Engineer: The binder covers an exposed strand edge on a thioesterase from Betaproteobacteria, along with a neighbouring helix and loops.

The target is MQLTEPSFAPMIGGAFHCALPIRWGDQDAQNHVNNTLYFQYFEEARMQLFQRAGISLPSSKVGVLAHTSCDFLKPLMYPATIVVTQILAKVGRSSMTVDTLIEREDEPGVAYAKGSYIIVGVDAATGKSCPWSDAELAQFAKLFIS

The starting minibinder, 74 residues long, is GPRTRRVEFDVQFRTPDGTWRPARVKATADRADPEALRRPARITVDFLDPDGEPLVPGPQLMRRTLRRALRAIQ

The two are predicted to dock like this:
């Protein structure tokens, strides 16, 4: 009997895309999206990813942010639909490092922001970090596409 | 320097067993131009426990704490 594929080998460099309309109220007095909102866009895209992987509410595991960063390359202005791309950079035992990219849907190939975050998988009942399960790794392998 | 601002503070969060624990927040903003106060080139935020390990506050406290850090660094 041939053993099955490795059960926790999501592809490094694989991508998950999330399209988000920005809102008029996201702008500051300079008519640009406030820089704090970029982190909310990352959060939204991450929650959509984790929800499809079965690890958001209701779930016995939650992803908790240990690190986030953003390089602000071009100002975003309303109206726009952005595409937040999440690129798997590293998978630890109970953590995951994801690089992020923001583009406008109508300007593919033009980076408006680049970022990174580190999420730690945490057991919701105990509050302690816990390893990714084989099922979770299999979902990430399906969702991060080359 | 005038291109880099740093903020560091503690927050308290409640663990599932009902106790309160501190978390250290470190935020850095780098600006390409010292006079461009509203447009940093980069922001970085880290969440750490007192022992310097990555800390895991709950999602709602995480969101509020991140917003506080981002407001303070701008």
């Amino acid at each position: 009997m041939q053993l099955t594929e490795p059960s926790f080998a999501p592809m490094i460099g694989g991508a998950f895309h999330c399209a988000l309309p920005i809102r008029w109220g996201d702008q500051d007095a300079q008519n640009h999206v406030n820089n704090t909102l970029y982190f909310q866009y990352f959060e939204e895209a991450r929650m959509q990813l984790f929800q499809r992987a079965g690890i958001s509410l209701p779930s016995s595991k939650v992803g908790v942010l240990a690190h986030t960063s953003c390089d602000f390359l071009k100002p975003l202005m309303y109206p726009a639909t952005i595409v937040v791309t999440q690129i798997l950079a590293k998978v630890g035992r109970s953590s995951m490092t994801v690089d992020t990219l923001i583009e406008r849907e109508d300007e593919p190939g033009v980076a408006y922001a680049k970022g990174s975050y580190i999420i730690v998988g945490v057991d919701a009942a105990t509050g302690k970090s816990c390893p990714w399960s084989d099922a979770e790794l299999a979902q990430f392998a399906k969702l991060f596409i080359s | 320097g005038p291109r880099t601002r740093r903020v560091e503070f503690d927050v308290q969060f409640r663990t599932p067993d009902g106790t309160w624990r501190p978390a250290r927040v470190k935020a850095t903003a780098d600006r390409a131009d010292p006079e461009a106060l509203r447009r940093p080139a980069r922001i970085t935020v880290d969440f750490l426990d007192p022992d310097g390990e990555p800390l895991v506050p709950g999602p709602q406290l995480m969101r509020r704490t991140l917003r506080r850090a981002l407001r303070a660094i701008q």

How do they meet?

Analyst: Binder A41, I43, V45 and F47 form backbone hydrogen bonds with target F72, C70, T68 and A66, respectively. All structures and outcomes here are computed from modelled interfaces, not measured.

Engineer: True or false: the mutant with P to L at position 40, V to L at 45, L to F at 55 and M to L at 62 binds less well than the start.

Analyst: True, predicted binding is far weaker. L45 keeps its backbone bond to target T68, but position 62 loses target V64 and L65, and the pose shifts. No replacement can be blamed individually.

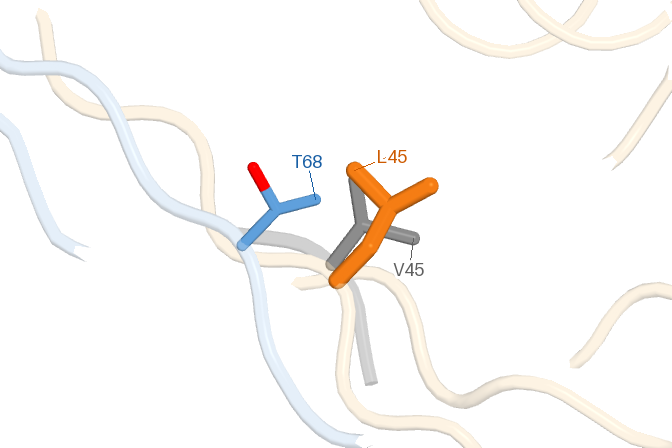
V to L at position 45 beside target T68, with old side chains gray, new ones orange and target residues blue. In every panel, a dashed line is a polar contact in that particular model; a bond that most other predictions lack is treated as absent in the text.

Engineer: What does A to L at position 41 do to affinity?

Analyst: Nothing meaningful is predicted, so the start remains the incumbent. The bond to target F72 persists, as it uses the backbone.

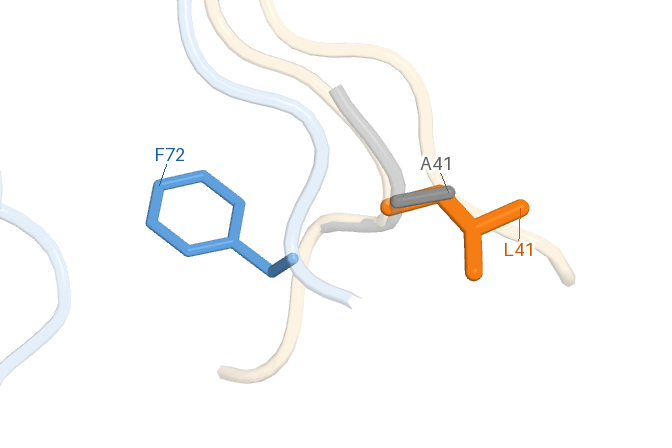
A to L at position 41 beside target F72.

Engineer: Does L to Y at position 70 bring stronger binding?

Analyst: No, predicted binding weakens. This helix position still rests against target T36 and F39, so perhaps the larger, more polar ring fits that patch less comfortably.

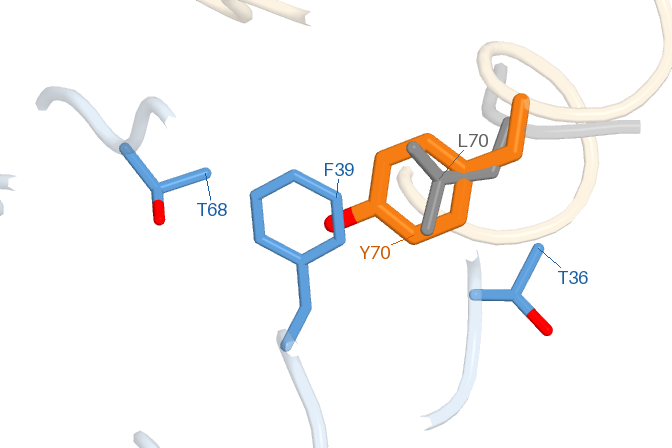
L to Y at position 70 with target T36, F39 and T68.

Engineer: How do R to A at position 42, P to H at 57, R to K at 63 and L to Y at 70 affect the favourability of binding?

Analyst: It drops sharply in the prediction. The salt bridges from binder R42 to target D71 and binder R63 to target E43 vanish, and Y70 disengages as the pose moves.

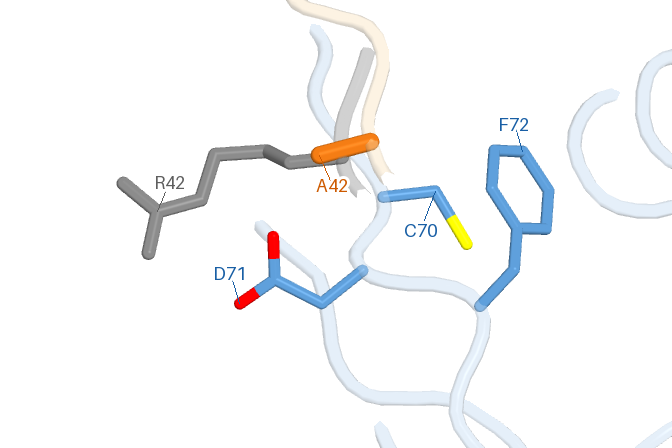
R to A at position 42 with target C70, D71 and F72.

Engineer: Could D to E at position 46, F to L at 47, R to W at 63 and L to M at 70 weaken the interaction?

Analyst: Yes, a large loss is expected. E46 loses the hydrogen bond to target H67, and L47 keeps its backbone bond but loses packing against target L65 and A66. W63 trades the salt bridge for contact with target Q40, while M70 adds target N35.

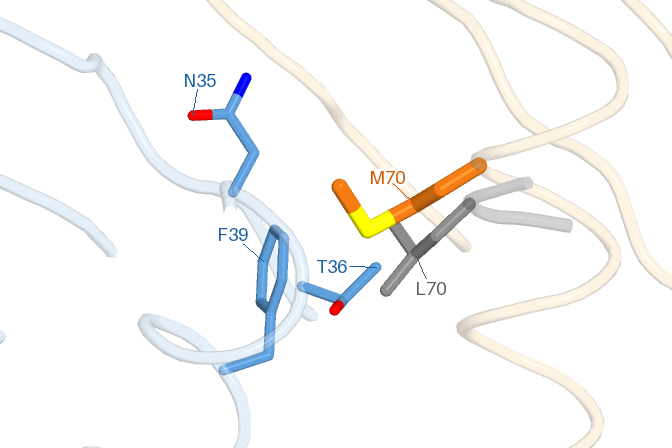
L to M at position 70 with target N35, T36 and F39.

Engineer: True or false: with R to V at position 3, E to T at 8, W to L at 20 and R to Q at 67, the binder falls behind the incumbent.

Analyst: False, it is predicted to bind better and becomes the incumbent. The first three sit in strands without steady target contact, and Q67 only grazes target Q40. Binder V56 gains target G127, but the contacts hardly explain the improvement.

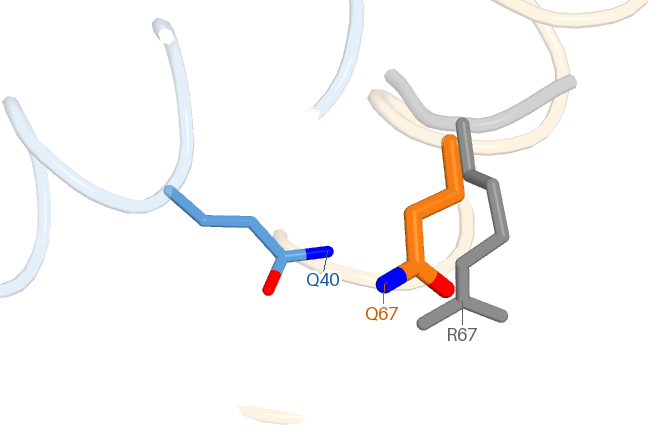
R to Q at position 67 beside target Q40.

Engineer: What does F to W at position 47 do to affinity?

Analyst: It raises predicted affinity, and this mutant takes over as incumbent. Tryptophan keeps the backbone bond and the packing on target L65 and A66, and also reaches H67 and T68. Its broader ring probably buries more of the strand edge.

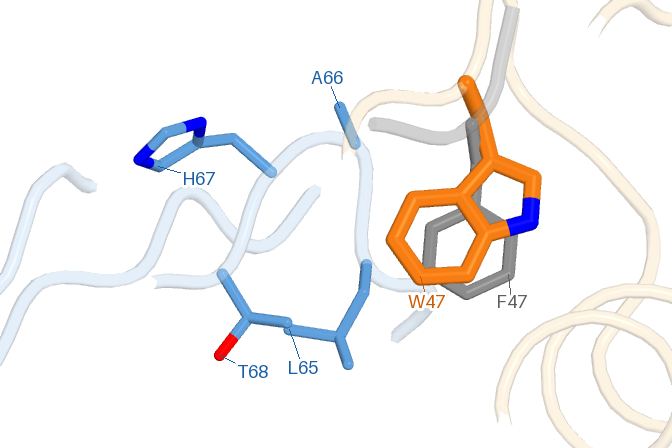
F to W at position 47 with target L65, A66, H67 and T68.

Engineer: Do R to Q at position 38, R to N at 39, R to K at 42 and D to G at 46 strengthen binding?

Analyst: No, modelled binding weakens. In the binder's loop, Q38 gains a hydrogen bond to target N35 and packs against F72, K74 and P75. That may not offset K42 losing the bridge to target D71, despite its positive charge, and G46 losing the bond to target H67.

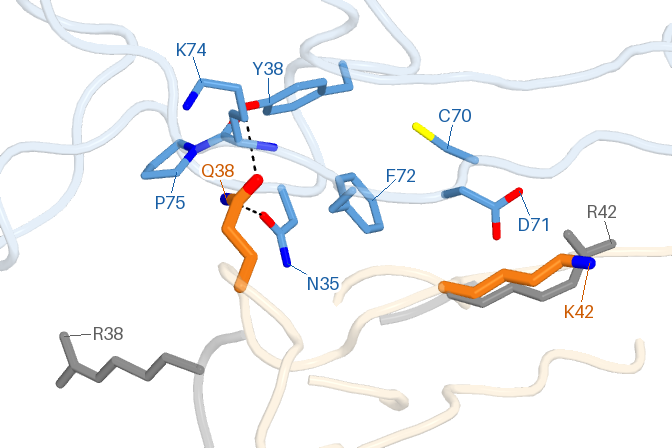
R to Q at position 38 and R to K at 42 near target N35, D71, F72 and P75, with the old binder overlaid on the new pose.

Engineer: How is favourability affected by R to V at position 38, D to N at 46, L to V at 55 and L to F at 70?

Analyst: The computed favourability falls steeply. N46 still bonds to target H67, and F70 still meets target T36 and F39. A ring at 70 may again fit poorly, but the contacts leave the cause open.

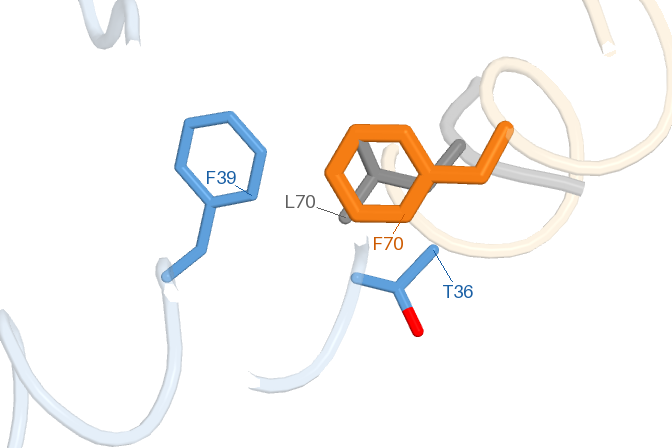
L to F at position 70 with target T36 and F39.

Engineer: Could R to Q at position 42, I to L at 43, V to S at 45 and L to I at 66 weaken the interaction?

Analyst: Yes, severely by prediction, though no reliable arrangement emerges. In the incumbent, I43 packs against target F39 and F72, and V45 against target T68. Altering both while removing the charge at 42 may undermine the strand pairing.

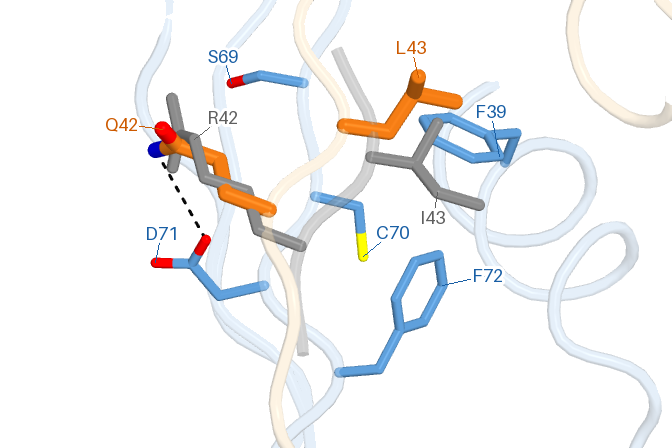
I to L at position 43 and R to Q at 42 near target F39, D71 and F72.

Engineer: True or false: P to F at position 40, P to I at 59, M to S at 62 and L to M at 70 leave binding weaker.

Analyst: True, much weaker in the model. F40 gains packing on target N35 and F72, but in the binder's helix, I59 and S62 largely let go of target V62, V64 and L65. Uncovering that hydrophobic patch is plausibly costly.

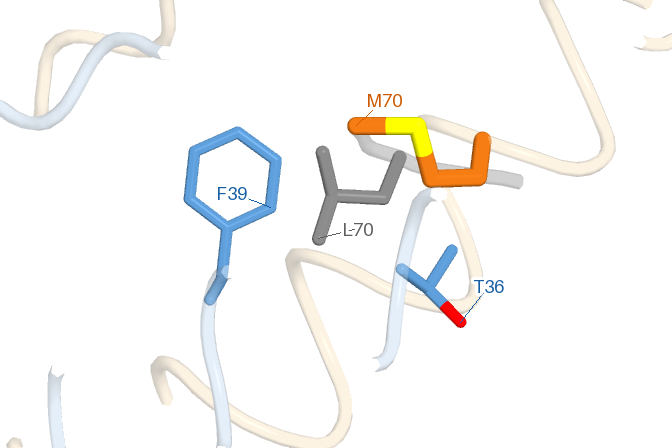
L to M at position 70 with target T36 and F39.

Engineer: What do I to V at position 43, V to Y at 56, L to M at 70 and Q to E at 74 do to affinity?

Analyst: They lower predicted affinity. V43 keeps isoleucine's partners with less bulk, Y56 swaps target V120 for V122, M70 adds target N35, and E74 makes no lasting contact. None stands out as the cause.

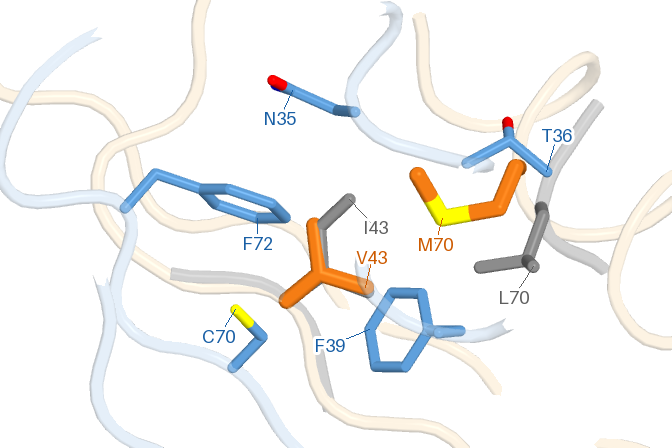
I to V at position 43 and L to M at 70 near target N35, T36, F39 and F72.

Engineer: Does A to L at position 41 strengthen the present incumbent?

Analyst: No, predicted binding is far weaker. L41 adds packing on target F72, while binder P57 loses target V64. The contacts don't explain so large a drop, but the earlier neutral result suggests that context matters.

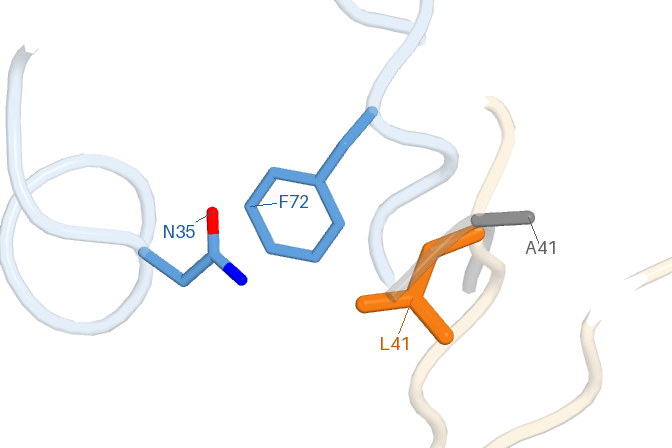
A to L at position 41 with target N35 and F72.

Engineer: How does D to N at position 17 affect favourability?

Analyst: It goes far down in the prediction. Neither residue holds the target from this loop, yet binder V56 loses target V120 and P59 loses target V62. Any effect of removing the charge is presumably indirect.

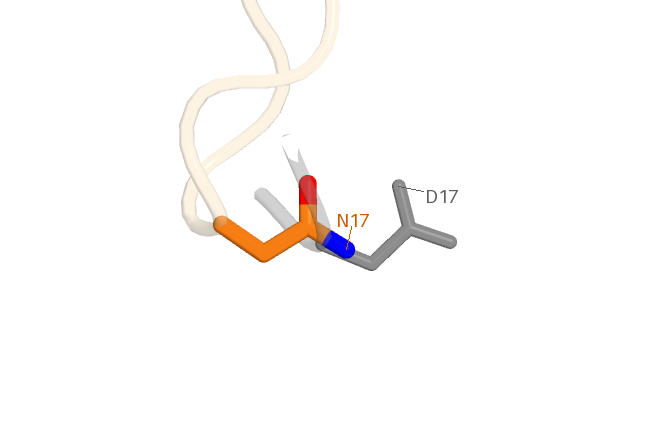
D to N at position 17, with no target residue close enough to draw.

Engineer: Could V to T at position 45, W to H at 47, V to M at 56 and Q to Y at 74 weaken the interaction?

Analyst: Yes, a major loss is predicted, and the placement is too uncertain to read contacts. Threonine and histidine add polarity where the incumbent packs against target L65 through T68, which may contribute.

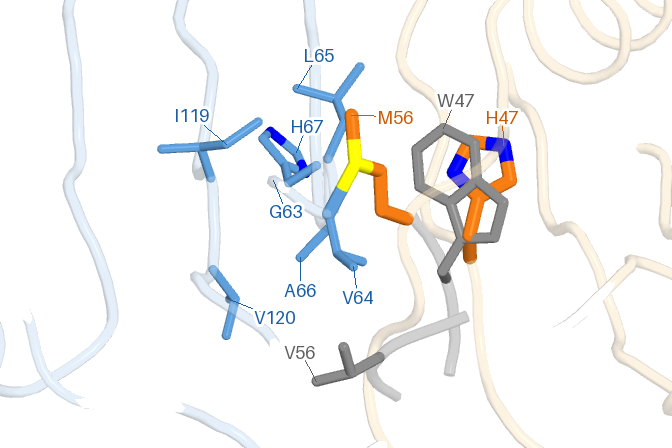
W to H at position 47 and V to M at 56 near target V64, L65, A66, H67 and V120.

Engineer: True or false: with V to A at position 56, the binder no longer matches the incumbent.

Analyst: False, it is expected to bind about as well, so the incumbent stays. Alanine still reaches target V64 and V120, suggesting that a small nonpolar group suffices in this loop.

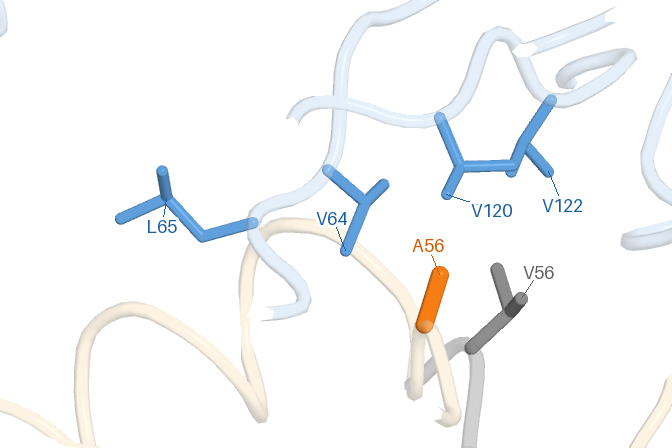
V to A at position 56 with target V64, L65, V120 and V122.

Engineer: What does R to L at position 42 do to affinity?

Analyst: It lowers the computed affinity. Leucine still packs against target D71 but cannot form the salt bridge. This lone replacement suggests the charge pairing matters, consistent with the A, K and Q mutants here.

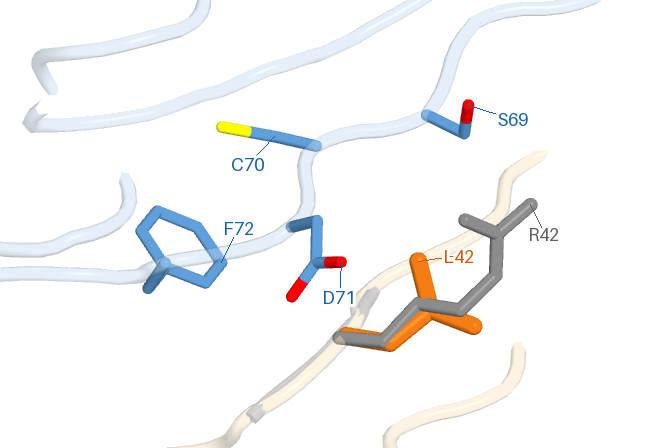
R to L at position 42 with target S69, C70, D71 and F72.

Engineer: Does T to Y at position 44 give stronger binding?

Analyst: No, predicted binding weakens greatly. Position 44 moves from target S69 to H67, and the strand slips by two residues: binder A41 now pairs with target C70, and I43 with T68. The ring may be too bulky for the original alignment.

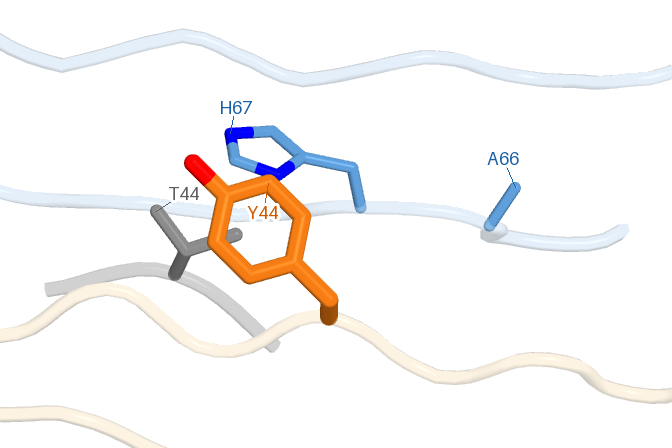
T to Y at position 44 near target A66 and H67, with the old binder overlaid on the new pose.

Engineer: Which design comes out best?

Analyst: The predictions favor the one carrying R to V at position 3, E to T at 8, W to L at 20, F to W at 47 and R to Q at 67.

Its sequence is GPVTRRVTFDVQFRTPDGTLRPARVKATADRADPEALRRPARITVDWLDPDGEPLVPGPQLMRRTLQRALRAIQ

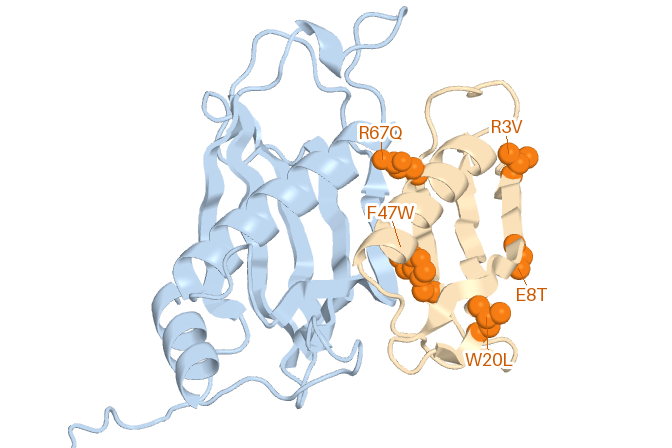
The final complex, target pale blue and binder pale orange, with changed side chains as orange spheres.

Engineer: So what does this target want?

Analyst: The predictions favor a strand at binder positions 41 to 47, paired with target F72 through A66. Single replacements support small A41, R42 opposite target D71, compact T44, broad aromatic W47, and L70 against target T36 and F39. Position 56 accepts valine or alanine. Grouped replacements suggest, less firmly, keeping hydrophobic I43 and V45, a hydrogen-bonding side chain at 46 for target H67, and nonpolar P59 and M62 over target V62, V64 and L65. The predictions disfavor tyrosine at 44 or 70, losing the salt bridge at 42, and asparagine in place of D17, even though that position lies outside the interface.